Side-chain replacements in a minibinder for the exodeoxyribonuclease 7 small subunit

A lone tryptophan sits among aliphatic and acidic side chains on the helical face of this target, the exodeoxyribonuclease 7 small subunit from Bifidobacteriaceae. Its partner is a 91-residue minibinder. All structures and all gains or losses in binding are computed, with no experiment to confirm them.

Target sequence: MTNETTPASSLTDKEREAIAQMPYEEARDQLIQAVQALEAGGLNLDQSMRQWELGEALAKRAQSLLSEVRDKLDAAQAEQATAANTAGTQDNLA

Starting binder: SSSSRAYLEGLSVPEAIRVLLRHQIRRFFAEAEEILEESDDPEIRRQVREALAEVRAKLRAGDASDTELLAFIGPSLRRLIRLRRRLRAQQ

This is the structural model for those sequences.
Amino acid sequence: MTNETTPASSLTDKEREAIAQMPYEEARDQLIQAVQALEAGGLNLDQSMRQWELGEALAKRAQSLLSEVRDKLDAAQAEQATAANTAGTQDNLA
Amino acid sequence: SSSSRAYLEGLSVPEAIRVLLRHQIRRFFAEAEEILEESDDPEIRRQVREALAEVRAKLRAGDASDTELLAFIGPSLRRLIRLRRRLRAQQ
Repeated sequence: MTNETTPASSLTDKEREAIAQMPYEEARDQLIQAVQALEAGGLNLDQSMRQWELGEALAKRAQSLLSEVRDKLDAAQAEQATAANTAGTQDNLA
Repeated sequence: SSSSRAYLEGLSVPEAIRVLLRHQIRRFFAEAEEILEESDDPEIRRQVREALAEVRAKLRAGDASDTELLAFIGPSLRRLIRLRRRLRAQQ
């Protein structure tokens, strides 16, 4: 069986690459636009599927970027906490 | 109207993901119901009922994040939508 048995979403390869390169704010704004289109109602099946697929791809991109920022913040806070704990070791010996 | 749109425009990313997920879940169950109403094929009905059971079990467990639920339900929804599209093309 070939890769043709696992078809991609209705998004083109160019769209997928563009989303994969989006900065956080653009991905967030486009995600909100897709959500707004779905909330407005009245979409036919093809229109709903398209907006949903865009929204899912944008959500994954935005969440991935948010997770990267969160991980970097946690690492920085852990370094600061480690430095503070080293400086305040006497508190633990009482 | 204006307050509802302002709310949506001010959503954080996690809030927007939850709204998207709510739509995805509703669409999943609606598509499953439409297929069961439109097809008497036992194999198609069995596949739809299995998908329904899997998604219901995942939702009842309540231990998945919204992003994990999107990843779990999205492929199943796309499969149901494609299946329904094929059924309608055969009519």

Each round makes replacements in the best binder so far, called the reference, and is judged against it.

Round 1. Q: What comes of serine in place of Leu8, alanine in place of Leu20 and serine in place of Leu77? A: The design ranks worse. Position 8 lets go of target Gln36 and Glu39, Ala20 only grazes target Trp52, and position 77 leaves that ring for target Leu45 and Met49. The binder shifts, and its new contacts apparently cannot repay the lost hydrophobic packing.

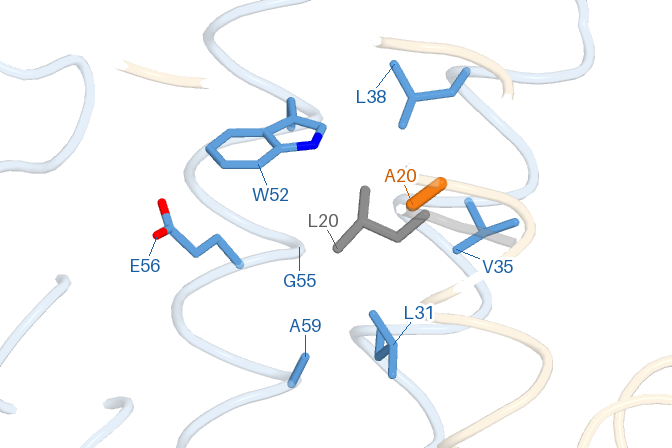
Alanine (orange) in place of Leu20 (gray), near target Val35, Leu38 and Trp52 (blue). The close-ups each come from a single predicted structure, whose polar contacts are dashed; a bond that most other predictions lack is treated as absent in the text.

Round 2. Q: What about threonine in place of Ser4, leucine in place of Ala16 and methionine in place of Arg27? A: This ranks better and becomes the reference. In binder helix 2, Leu16 reaches target Ile32 as well as Leu31, while Met27 rests against target Ser48, which arginine only brushes. Thr4 makes no lasting contact. Added nonpolar packing may explain the gain, though no replacement is isolated.

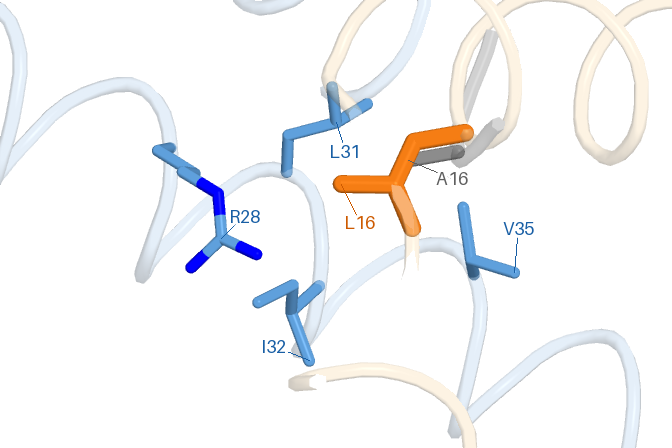
Leucine in place of Ala16, beside target Leu31 and Ile32.

Round 3. Q: How do alanine in place of Ser3 and asparagine in place of Leu16 fare? A: The pair is predicted to be harmful. Position 3 stays off the target. Asn16 still meets target Leu31 and Ile32 and adds Val35, but a polar amide probably suits this greasy patch poorly. The binder moves, and its Arg5 loses a salt bridge to target Asp29.

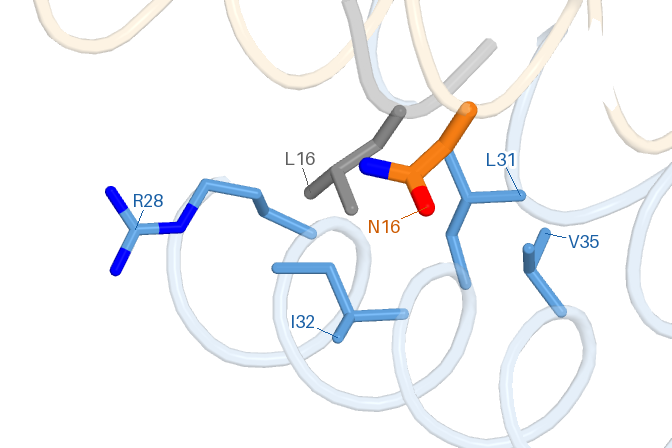
Asparagine in place of Leu16, with target Leu31, Ile32 and Val35.

Round 4. Q: What follows from arginine in place of Glu9 and glycine in place of Gln24? A: The design ranks far better and is the new reference. Position 9 keeps its backbone hydrogen bond to target Arg28 and sheds a negative charge near target Asp29. Gly24 gives up most of glutamine's contact with target Trp52, while binder Leu70 gains contact with that ring and binder Met27 with target Met49. Removing glutamine may let these neighbours settle closer.

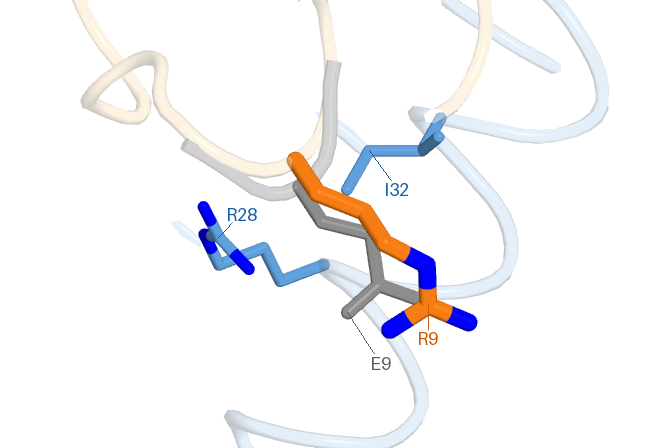
Arginine in place of Glu9, near target Arg28 and Ile32.

Round 5. Q: And histidine in place of Arg78, with glutamine in place of Arg85? A: Together they are predicted to be harmless, and the reference stands. His78 still touches target Met49 but trades the salt bridge to target Glu53 for a hydrogen bond. Gln85 loses the bridge to target Asp46. These helix 4 charge pairs seem dispensable.

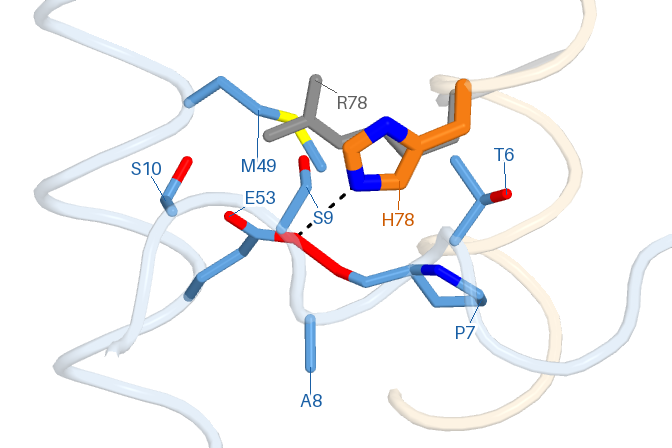
Histidine in place of Arg78, beside target Met49 and Glu53.

Round 6. Q: What happens with valine in place of Leu20 and lysine in place of Leu70? A: The design ranks far worse. The shorter Val20 holds target Trp52 but no longer reaches target Val35 or Gly55. Lys70 keeps leucine's partners, target Trp52 and Glu56, while bringing charge near the ring. Either a packing gap or that charge could be responsible.

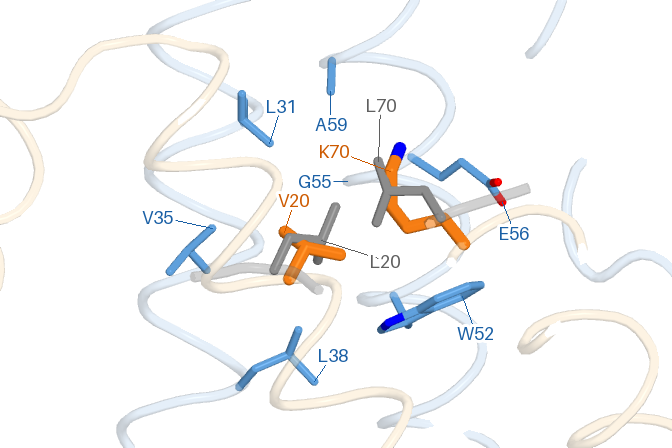
Valine in place of Leu20 and lysine in place of Leu70, around target Val35, Trp52 and Glu56.

Round 7. Q: How does the binder take valine in place of Gly74 and glutamine in place of Arg82? A: The combination is predicted to be very damaging. Position 82 is off the interface either way. Val74, in helix 4, presses on target Trp52, which glycine hardly meets, and binder Met27 loses target Met49. Crowding around the ring is a plausible cause.

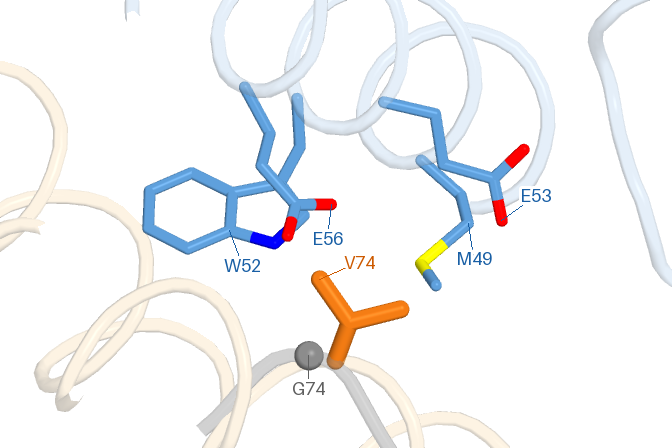
Valine in place of Gly74, facing target Met49 and Trp52.

Round 8. Q: What of glutamate in place of Arg9 and glycine in place of Ala64? A: The ranking is about level, so the reference stays. The hydrogen bond to target Arg28 survives, as it uses the backbone, and loop position 64 makes no steady contact. Since glutamate returns without evident cost, the gain in round 4 probably comes from replacing Gln24.

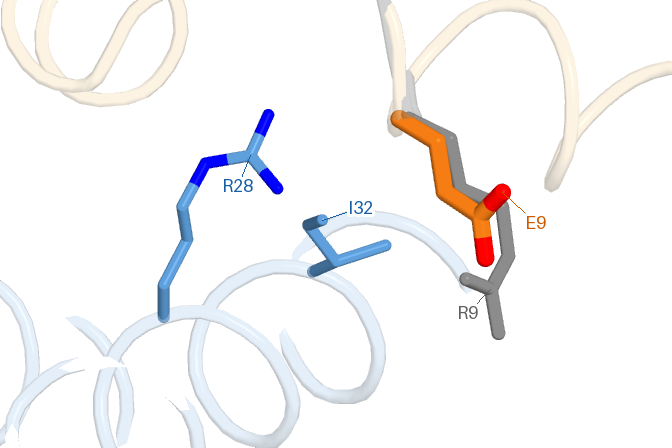
Glutamate in place of Arg9, near target Arg28 and Ile32.

Round 9. Q: Where do leucine in place of Thr67 and valine in place of Gly74 lead? A: This variant ranks worse. Leu67 lies against target Ala59 and Lys60, whereas threonine only skims target Gln63. Val74 again meets target Trp52, and binder Met27 again loses target Met49, strengthening the suspicion that valine crowds this spot.

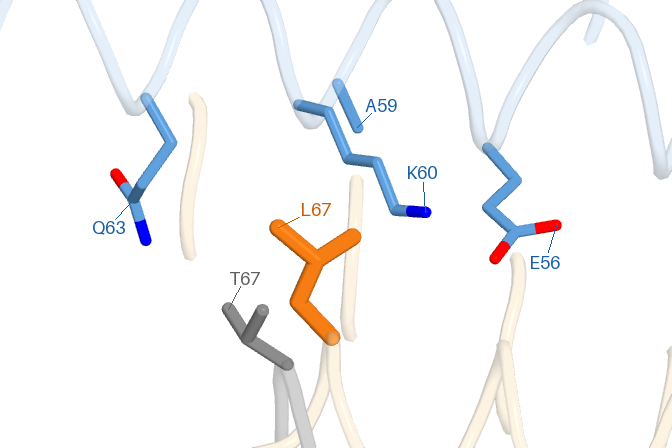
Leucine in place of Thr67, by target Ala59, Lys60 and Gln63.

Round 10. Q: What about isoleucine in place of Val19, arginine in place of Met27 and glutamate in place of Arg46? A: The set is predicted to be harmful. Arg27 touches target Leu45 and hydrogen-bonds to target Ser48, but lacks methionine's packing on target Met49 and Trp52. Ile19 adds target Glu39, binder Leu20 loses target Val35, and position 46 remains out of contact. The lost nonpolar contacts may outweigh the additions.

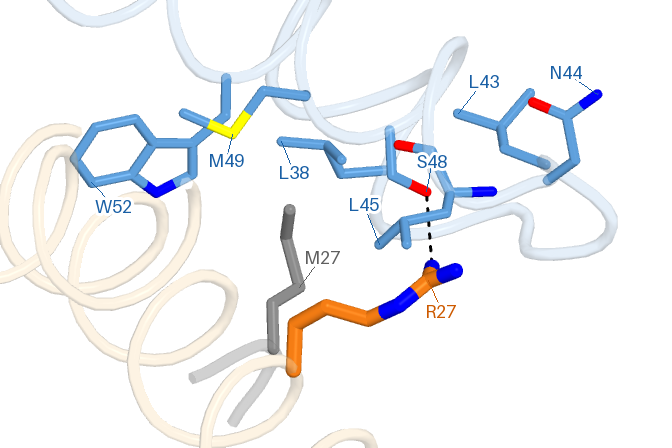
Arginine in place of Met27, among target Leu45, Ser48, Met49 and Trp52.

Round 11. Q: How do phenylalanine in place of Gly24, serine in place of Arg82 and tryptophan in place of Arg84 fare? A: They rank far worse. Phe24 leans on target Trp52 and Glu56, while binder Leu20 and Leu70 both lose the tryptophan, suggesting that the rigid new ring displaces them. Trp84 picks up target Leu45, and Ser82 stays clear of the target.

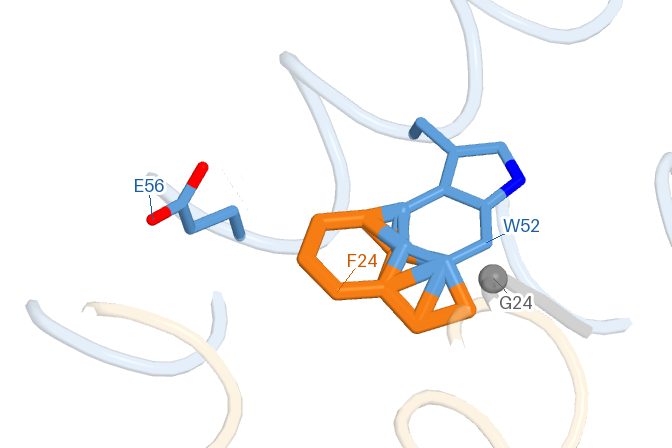
Phenylalanine in place of Gly24, beside target Trp52 and Glu56.

Round 12. Q: And leucine in place of Gly24, with threonine in place of Leu70? A: This pair is predicted to be tolerated, leaving the reference unchanged. Leu24 makes fuller contact with target Trp52, and Thr70 keeps that ring but loses target Glu56. Glycine is therefore not essential at position 24, although the smaller residue at 70 may help make room.

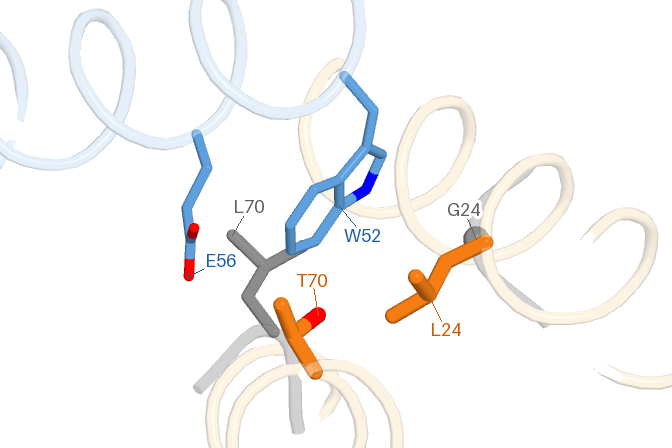
Threonine in place of Leu70 and leucine in place of Gly24, with target Trp52 and Glu56.

Round 13. Q: What comes of tyrosine in place of Leu16 and serine in place of Gly74? A: The result ranks worse. Tyr16 adds target Val35 to leucine's contacts, but binder Leu8 loses target Ile32 and Val35. Ser74 meets target Trp52 and hydrogen-bonds to target Glu56. Extra bulk at either position may disturb the fit.

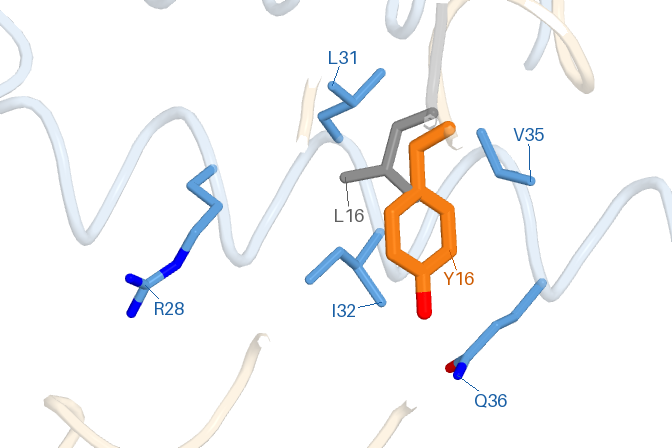
Tyrosine in place of Leu16, near target Leu31, Ile32 and Val35.

Round 14. Q: What happens with glutamate in place of Leu20 and leucine in place of Gly24? A: The change is predicted to be severely damaging. Glu20 keeps target Trp52 and Gly55 and hydrogen-bonds to the backbone of target Glu56, but loses target Val35. Leu24 meets the tryptophan, while binder Met27 loses both it and target Met49. With Leu24 tolerated in round 12, burying a charge is the likelier culprit, though that round also has Thr70.

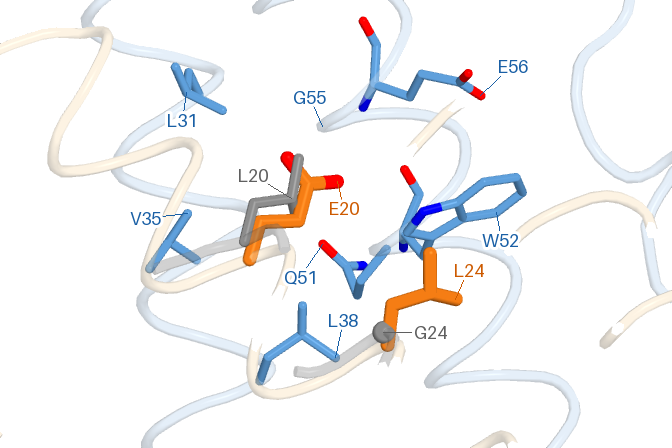
Glutamate in place of Leu20 and leucine in place of Gly24, around target Val35, Trp52 and Glu56.

Round 15. Q: What of glutamine in place of Thr67 and histidine in place of Ala71? A: The design ranks about the same and is not carried forward. Gln67, like threonine, only brushes the target. His71 turns a glancing contact with target Glu56 into a hydrogen bond, which perhaps earns little because water competes for both partners.

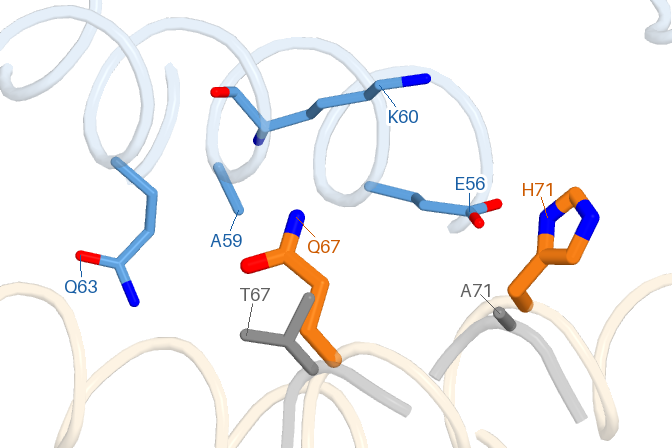
Glutamine in place of Thr67 and histidine in place of Ala71, by target Glu56, Lys60 and Gln63.

Round 16. Q: How do isoleucine in place of Leu16 and lysine in place of Glu31 fare? A: They are predicted to be harmful. Ile16 retains target Leu31 and Ile32 and adds Val35, while binder Lys31 touches target Leu45 just as glutamate does. The contacts do not explain the decline.

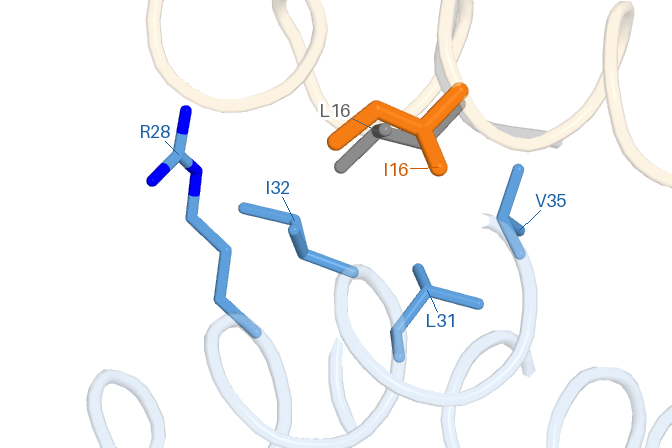
Isoleucine in place of Leu16, beside target Leu31, Ile32 and Val35.

The best design overall comes from round 4. It carries Thr4, Arg9, Leu16, Gly24 and Met27, ranks far better than the start, and has a confidently predicted interface.

Final binder: SSSTRAYLRGLSVPELIRVLLRHGIRMFFAEAEEILEESDDPEIRRQVREALAEVRAKLRAGDASDTELLAFIGPSLRRLIRLRRRLRAQQ

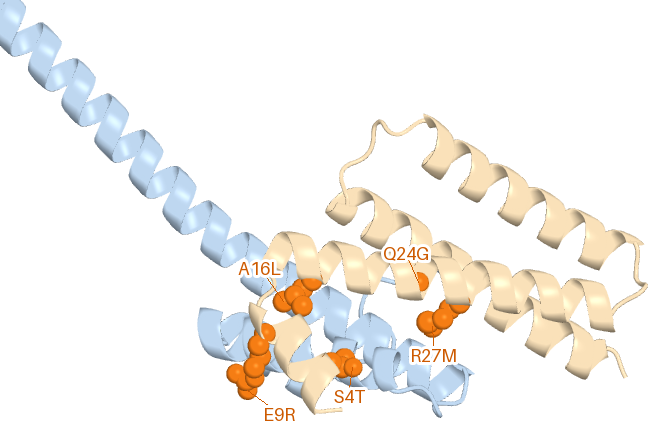
The final complex, with the target pale blue, the binder pale orange and side chains that differ from the start as orange spheres.

The predictions favor a close nonpolar fit around target Trp52, supplied by binder Leu20, Met27, Leu70 and Ile73. Binder Leu8, Leu16 and Val19 cover the neighbouring patch of target Leu31, Ile32 and Val35, while binder Leu77 and Ile81 rest on target Met49. Although the replacements come in groups, the pattern points to leucine at 16 and 20, methionine at 27 and glycine at 74. Position 24 does well with glycine, or with leucine alongside Thr70.

The predictions disfavor short or charged residues at 20, polar or aromatic ones at 16, arginine at 27, phenylalanine at 24 and added bulk at 74. The salt bridges from binder positions 78 and 85 appear to matter less than undisturbed packing around the tryptophan.